# Shaping a Minibinder Against a DUF218 Protein

The target was a DUF218 domain-containing protein from Bacteroidota, and the sequence used may represent a single domain.

Target sequence: MKNMKNILLVLGAPNDEKGNLSRIALDRLNYAFELYSLNKNSRFLCTGGFGKQFNPTSLPHAYYSKQYLLHKGVKENDFLEFVLSSNTVEDFRMSKLVIEKEQPDILWVVSSDFHMKRVRILHDIIMQYPNTIFVPAPSSLTTQELNPFLLHEEQAIRELQANNFILY

The binder was a helical miniprotein of 85 residues.

Starting sequence: MEDELEDKLYDINTEFQLKAIFFKMSEDKEERKEFLEKQKKYLEEFIKVFKELYEVTGEANEIATFLLEMMIENLEAAEEKLKKE

In silico complex, binder last:
């Protein structure tokens, strides 16, 4: 069996003012954990720093993600340095430096299924890492709960299209 | 053609992995059987595309080989777990 180096890039989602992870964050982390369990030689790259509507606490969002994964049994040595991003564009801009340094054989990008179209677009604009596998974690939100997120995704993609996929 | 086959392999692997995760998360034995059958179906599809890529390139793709080995190991583990029930 070949010794493949895997990095699981888990894109951050909101936590509350007490550091409790949202259902969106938990859905991503639960699926990322299962991938870690199913795939040998995997390390996590957790994203997420600070933001009033994202993480209003004094610790990075990535810290809460790491604590959750440690509790589920992920080994301490299987975490890379945090990426303290505040949005999906920064997720890729800041992670690019880490990924280029680490040179994984396979980059796994874990995010919510409803967000995946925009995630793929931004990866293709910003990172363009070969041998990337996208993992759309199914959402546990109801259809009604999902609607505002779906509308946001549609609007964000239309804005990218209107700007000819140029990022500022 | 080579890049298209590789992308197809990655998509099939993703579907397999999702069904493997659904199997692990399901509490209903009949649901687990259904997810297991879907995993087998995606593994068969993966093998077909894997062979097609081999015919085009003349060699076994290293990443595809790794994914195939992991899919087989995961499927075998799922089958064993289902037998214990």
């Amino acid at each position: 069996m070949k010794n493949m180096k895997n990095i699981l890039l888990v894109l951050g989602a909101p936590n509350d003012e007490k550091g409790n992870l949202s259902r969106i964050a938990l859905d991503r982390l639960n699926y990322a954990f299962e991938l870690y369990s199913l795939n040998k030689n995997s390390r996590f790259l957790c994203t997420g720093g600070f933001g009033k509507q994202f993480n209003p606490t004094s610790l990075p969002h990535a810290y809460y993600s790491k604590q959750y994964l440690l509790h589920k049994g992920v080994k301490e040595n299987d975490f890379l340095e945090f990426v303290l991003s505040s949005n999906t564009v920064e997720d890729f801009r800041m992670s690019k430096l880490v990924i280029e340094k680490e040179q994984p054989d396979i980059l796994w990008v874990v995010s919510s299924d409803f967000h995946m179209k925009r995630v793929r677009i931004l990866h293709d604009i910003i990172m363009q890492y070969p041998n990337t596998i996208f993992v759309p974690a199914p959402s546990s939100l109801t259809t009604q709960e999902l609607n505002p997120f779906l509308l946001h995704e549609e609007q964000a993609i239309r804005e990218l299209q209107a700007n000819n996929f140029i990022l500022y | 053609m080579e890049d298209e086959l590789e992308d197809k392999l990655y998509d099939i692997n993703t579907e397999f992995q999702l069904k493997a995760i659904f199997f692990k998360m399901s509490e209903d034995k009949e649901e687990r059987k259904e997810f297991l059958e879907k995993q087998k179906k995606y593994l068969e599809e993966f093998i077909k595309v894997f062979k097609e890529l081999y015919e085009v390139t003349g060699e076994a793709n290293e990443i595809a080989t790794f994914l195939l080995e992991m899919m087989i190991e995961n499927l075998e583990a799922a089958e064993e777990k289902l037998k214990k029930e």

The site combined a helical surface of the target (Y31, E34, L35, L38), hydrophobic strand residues (I106, W108, I133) and surrounding loops (M1, M4, K40, N131). Binder helix 1 ran from the strands across the helical surface, while helix 3 met the strands and the target's N-terminus.

All structures and binding outcomes here were predicted by computer, not measured. Each variant was built on, and compared with, the best design so far, called the reference.

## Helix 3 at the target's N-terminus

E69N replaced a binder glutamate that rested against target M1. The variant was predicted to bind worse and was set aside. N69 still touched M1, and binder T14 gained target P136, but binder M25, M70 and N74 lost their packing against target Y31, M1 and L38, respectively. Asparagine is a poor helix former and may have unsettled helix 3.

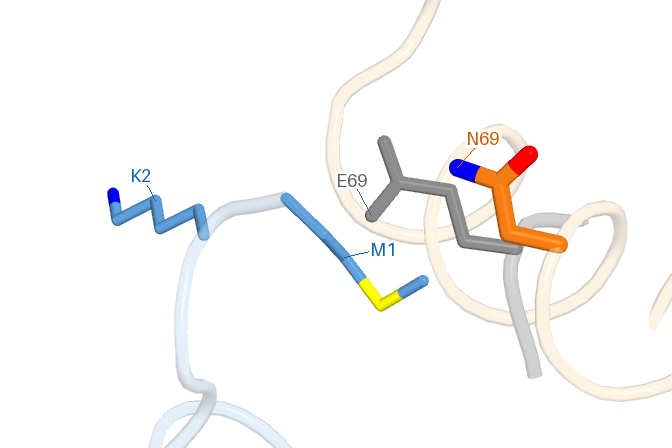
E69N near target M1 and K2, with the old side chain gray, the new one orange and target residues blue. Throughout, dashed lines are the polar contacts of just the one model drawn; the description keeps to bonds found in a majority of the models.

E69Q exchanged the same glutamate for its uncharged counterpart. The change was about neutral for predicted binding, and the reference stayed. Q69 had no stable partner, and binder M70 again lost target M1. Together, the two variants suggested that length or helix preference mattered more here than charge or contact with M1.

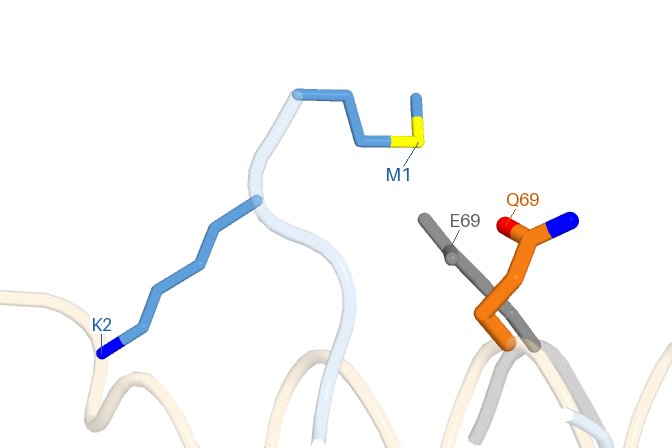
E69Q near target M1 and K2.

## The strands and the neighboring salt bridges

Y10L and I63V were introduced together. Binder Y10 had lain against target N131 and I133, hydrogen bonding to N131, while binder I63 had touched target M4, I106 and N131. Predicted binding improved, and both substitutions entered the reference.

L10 kept the packing without the hydrogen bond, and V63 kept I106 and N131. Binder Q17, K24 and L67 gained contacts with target W108, L38 and I106, respectively. Smaller side chains may have let both helices settle closer, although neither substitution could be credited alone.

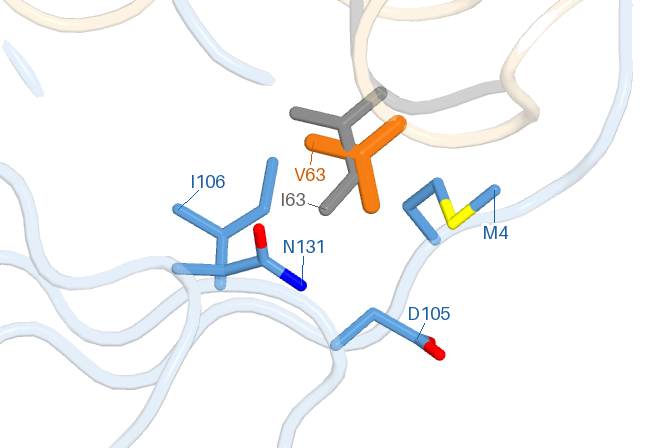
I63V among target M4, D105, I106 and N131.

K24L and E73M replaced two charged residues with hydrophobic ones. Binder K24 had formed a salt bridge with target E34 and leaned on L38, and binder E73 had paired with target K40. Against the target, the pair made for a far worse predicted binder. No reliable bound arrangement emerged, plausibly because one or both salt bridges had helped to position the helices.

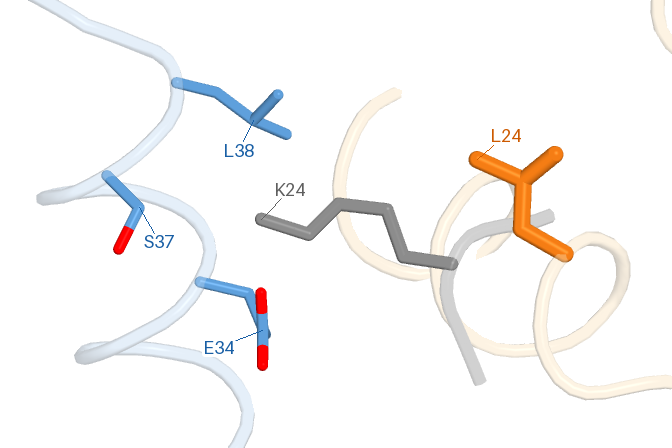
K24L, overlaid on the earlier design's pose, near target E34, S37 and L38.

## Around target I106 and W108

F66M put a flexible chain in place of a binder ring that lay on target M4 and I106. It yielded a binder expected to grip less firmly than the reference. M66 touched target K2, M4 and D105 but left I106. Despite some new contacts elsewhere, the losses included binder L67 with target W108 and binder L18 with target Y31. The ring probably covered this hydrophobic patch better.

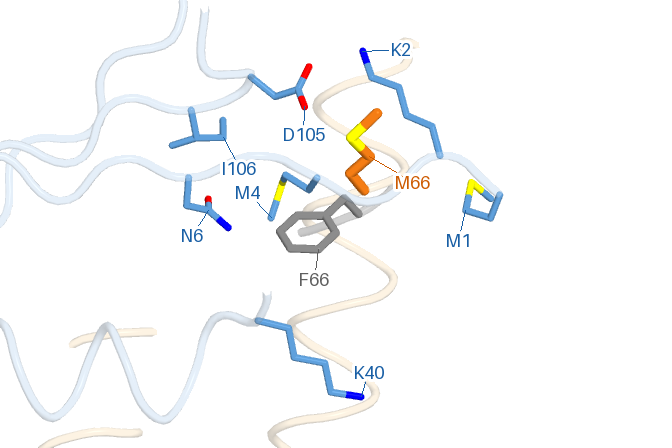
F66M with target residues including K2, M4, D105 and I106.

N13H enlarged a binder residue that only grazed target W108 and I133. The variant was predicted to bind far worse. H13 settled against W108, but binder Q17 lost both that tryptophan and its hydrogen bond to target N39, and binder L10 lost target N131. The new ring appeared to gain its contact by displacing more useful ones.

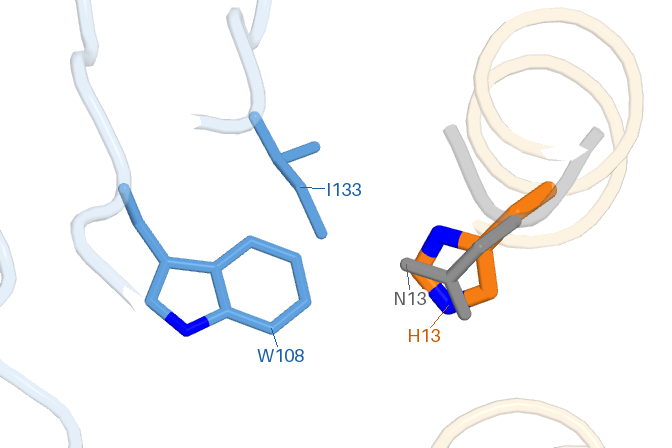
N13H beside target W108 and I133.

F66K and E69R placed positive charges where binder F66 had covered target M4 and I106 and binder E69 had brushed target M1. The change hurt predicted binding severely. K66 kept M4 and formed a salt bridge with target D105, while R69 remained peripheral. However, position 66 lost I106, and binder L67 lost target W108 and I133. As with F66M, disturbed strand packing was a likely cause, although the arginine may have contributed.

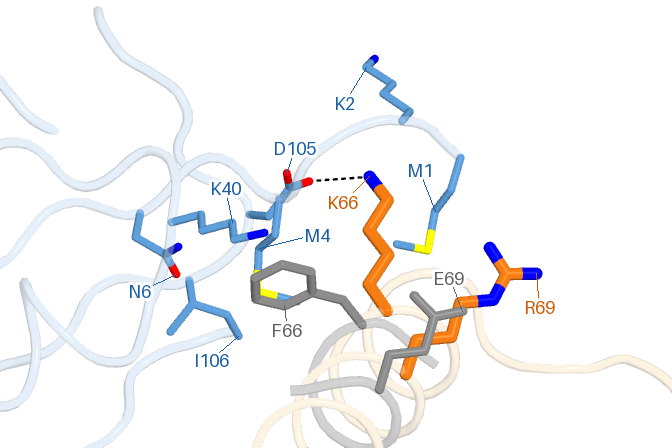
F66K and E69R with target residues including M1, M4, D105 and I106.

V63A shortened the binder valine that sat against target I106 and N131. In the prediction, binding worsened. A63 scarcely reached those residues or target M4, suggesting that a lone methyl group could not fill the space.

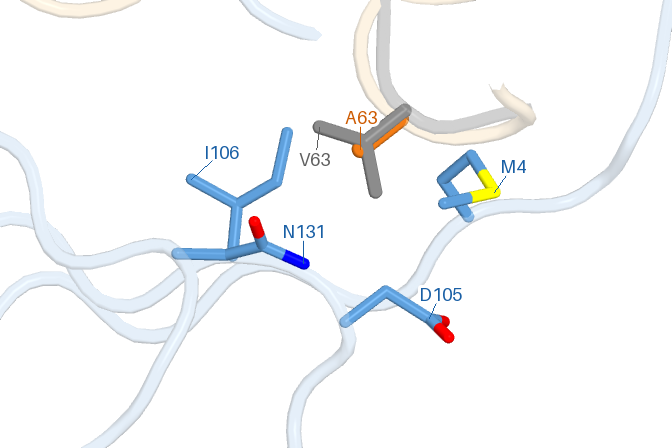
V63A among target M4, D105, I106 and N131.

## Helix 1 along the strand

T14A trimmed a binder threonine in only glancing contact with target I133, F134 and P136. It made for a better predicted binder and became the reference. A14 itself stayed in light contact with I133 and F134, but binder L18 now reached target V135. Alanine may have allowed a closer approach, and it also favors a helix more than threonine does.

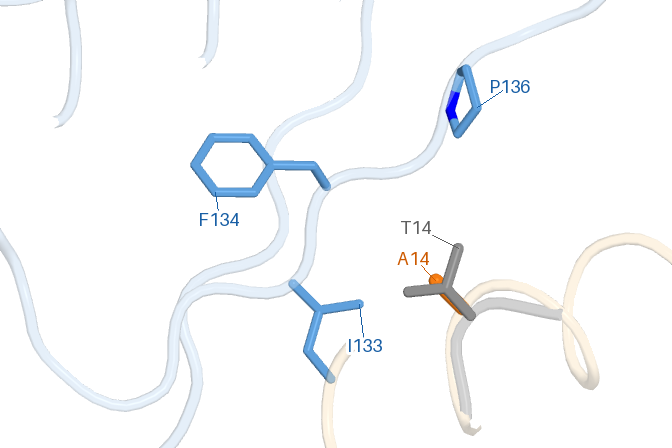
T14A beside target I133, F134 and P136.

D11L and L18M altered a binder aspartate paired with target R120 and a leucine resting on target Y31, V135 and P136. They yielded a binder expected to grip about as firmly as the reference, which was retained. L11 only skimmed R120, and M18 touched target Y31 and P138. The salt bridge therefore seemed dispensable, unless the methionine compensated for its loss.

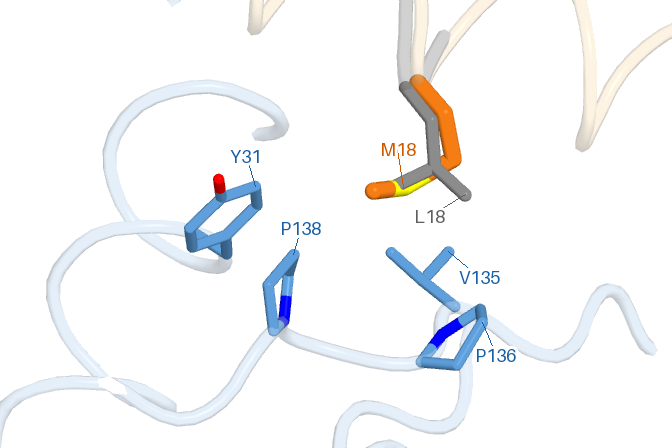
L18M among target Y31, V135, P136 and P138.

## The hydrophobic center and its flanks

A20V and L67D changed a binder alanine lightly touching target L38 and a leucine nestled against target I106, W108 and I133. The variant was predicted to bind far worse, and it could not be placed on the target with confidence. Burying a carboxylate among hydrophobic residues is costly, so D67 was the likelier cause, though it was not tested alone.

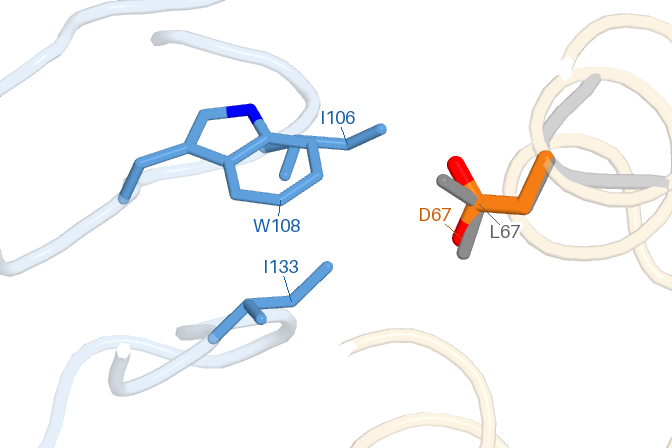
L67D, overlaid on the earlier design's pose, near target I106, W108 and I133.

V63L lengthened the binder side chain facing target I106 and N131. The change hurt predicted binding greatly. L63 kept both partners, but binder L67 lost I106. Since alanine had also fallen short, the position seemed to suit a compact, beta-branched residue, with leucine perhaps crowding its neighbor.

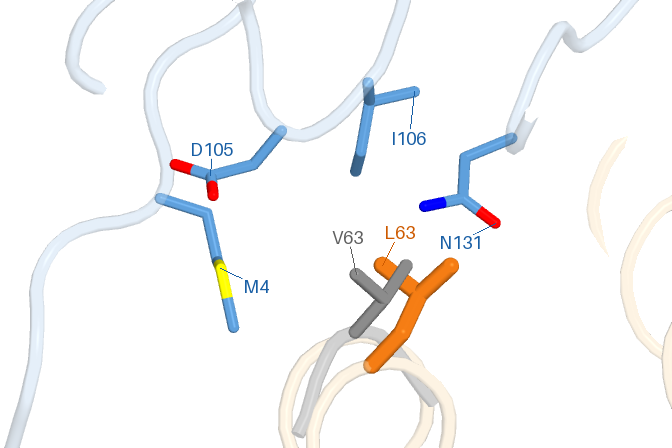
V63L among target M4, D105, I106 and N131.

E62Q neutralized a binder glutamate that hardly reached target M1 and M4, while E73R reversed the charge paired with target K40. Modelled binding worsened sharply, leaving no dependable complex to inspect. Repulsion between R73 and K40 was a reasonable inference. Both variants lacking E73 had fared badly, although each carried a second substitution.

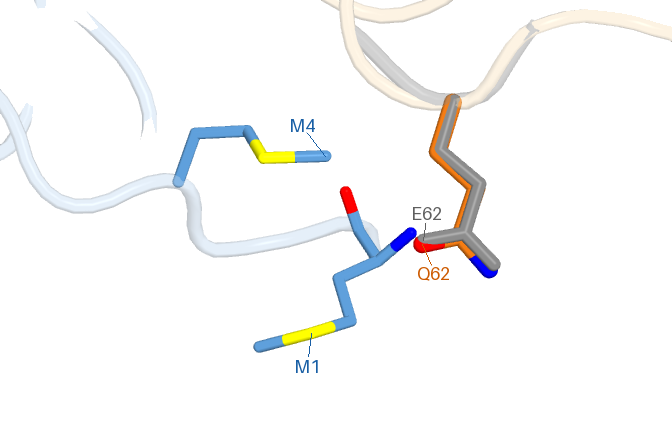
E62Q, overlaid on the earlier design's pose, near target M1 and M4.

L67Y introduced an aromatic ring where the binder leucine met target I106, W108 and I133. It made for a far worse predicted binder, again without a trustworthy bound structure. Tyrosine was probably too bulky, and, like aspartate, it brought a polar group into a hydrophobic patch.

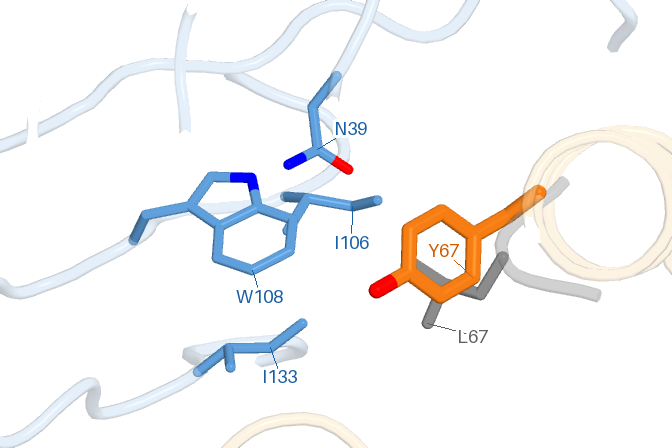
L67Y, overlaid on the earlier design's pose, near target N39, I106, W108 and I133.

## Binder helices 1 and 2

L10Y restored the original tyrosine where binder L10 touched target N131 and I133, and I21L reshaped the binder residue lying on target Y31, E34 and L35. The pair yielded a binder expected to grip far less firmly. L21 kept its partners, but Y10 held only N131. Although binder A14 gained target I133, binder D11, Q17 and L18 lost target R120, L35 and Y31, respectively. Either substitution could have shifted helix 1.

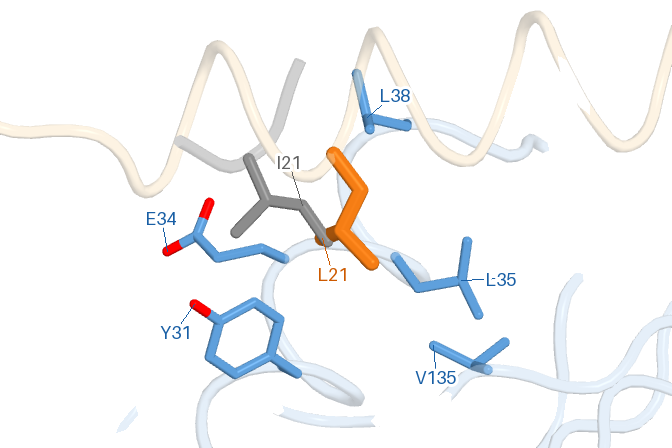
I21L among target Y31, E34, L35, L38 and V135.

F35A removed a ring on binder helix 2 that had no lasting contact with the target. The variant was predicted to bind better and became the reference. A35 likewise had no stable partner, while binder L18 lost target V135 and binder F22 lost target Y31 and P138. The contacts did not explain the gain.

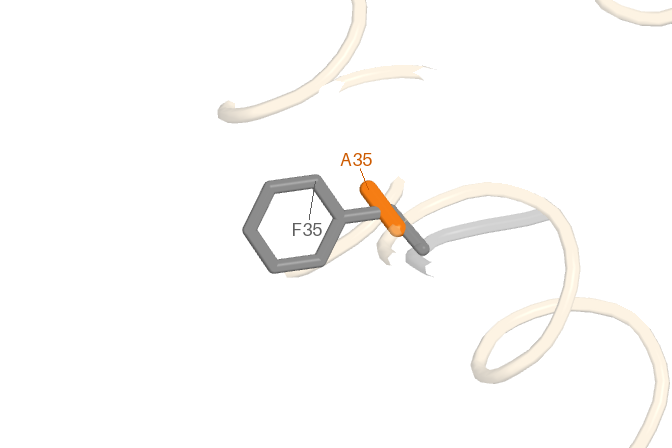
F35A on the binder, with no target residue close enough to be drawn.

## The interface as a whole

The best design carried Y10L, T14A, F35A and I63V. It was predicted to bind far better than the starting design, with a confidently modelled interface.

Final sequence: MEDELEDKLLDINAEFQLKAIFFKMSEDKEERKEALEKQKKYLEEFIKVFKELYEVTGEANEVATFLLEMMIENLEAAEEKLKKE

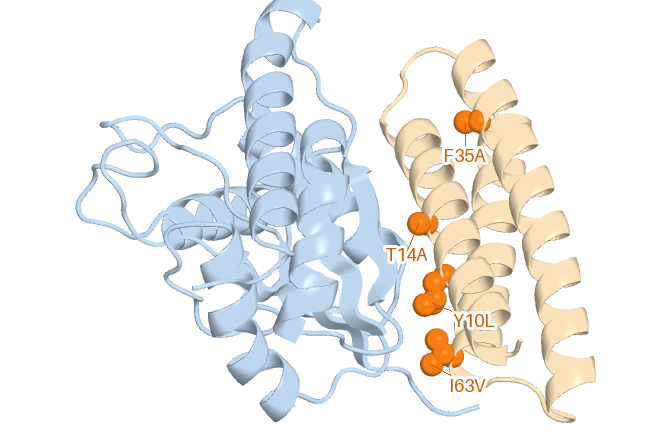
The final complex, with the target pale blue, the binder pale orange and side chains that differ from the start as orange spheres.

On binder helix 3, the predictions favored closely fitted hydrophobic residues around target I106: valine at 63, phenylalanine at 66, and leucine at 67, which also covered target W108 and I133. On helix 1, they favored small residues at 13 and 14, and leucine at 10, though that position was never varied alone. Binder L18, I21 and M25 supplied nonpolar packing around target Y31, while binder Q17 touched target L35 and W108 and hydrogen bonded to N39. Paired substitutions supported keeping the complementary charges of binder K24 and E73 opposite target E34 and K40.

The predictions disfavored polar or oversized groups at binder position 67, alanine or leucine at 63, loss of the ring at 66, histidine at 13 and asparagine at 69. Above all, they favored side chains that fitted their own space while leaving their neighbors seated on the target's strands.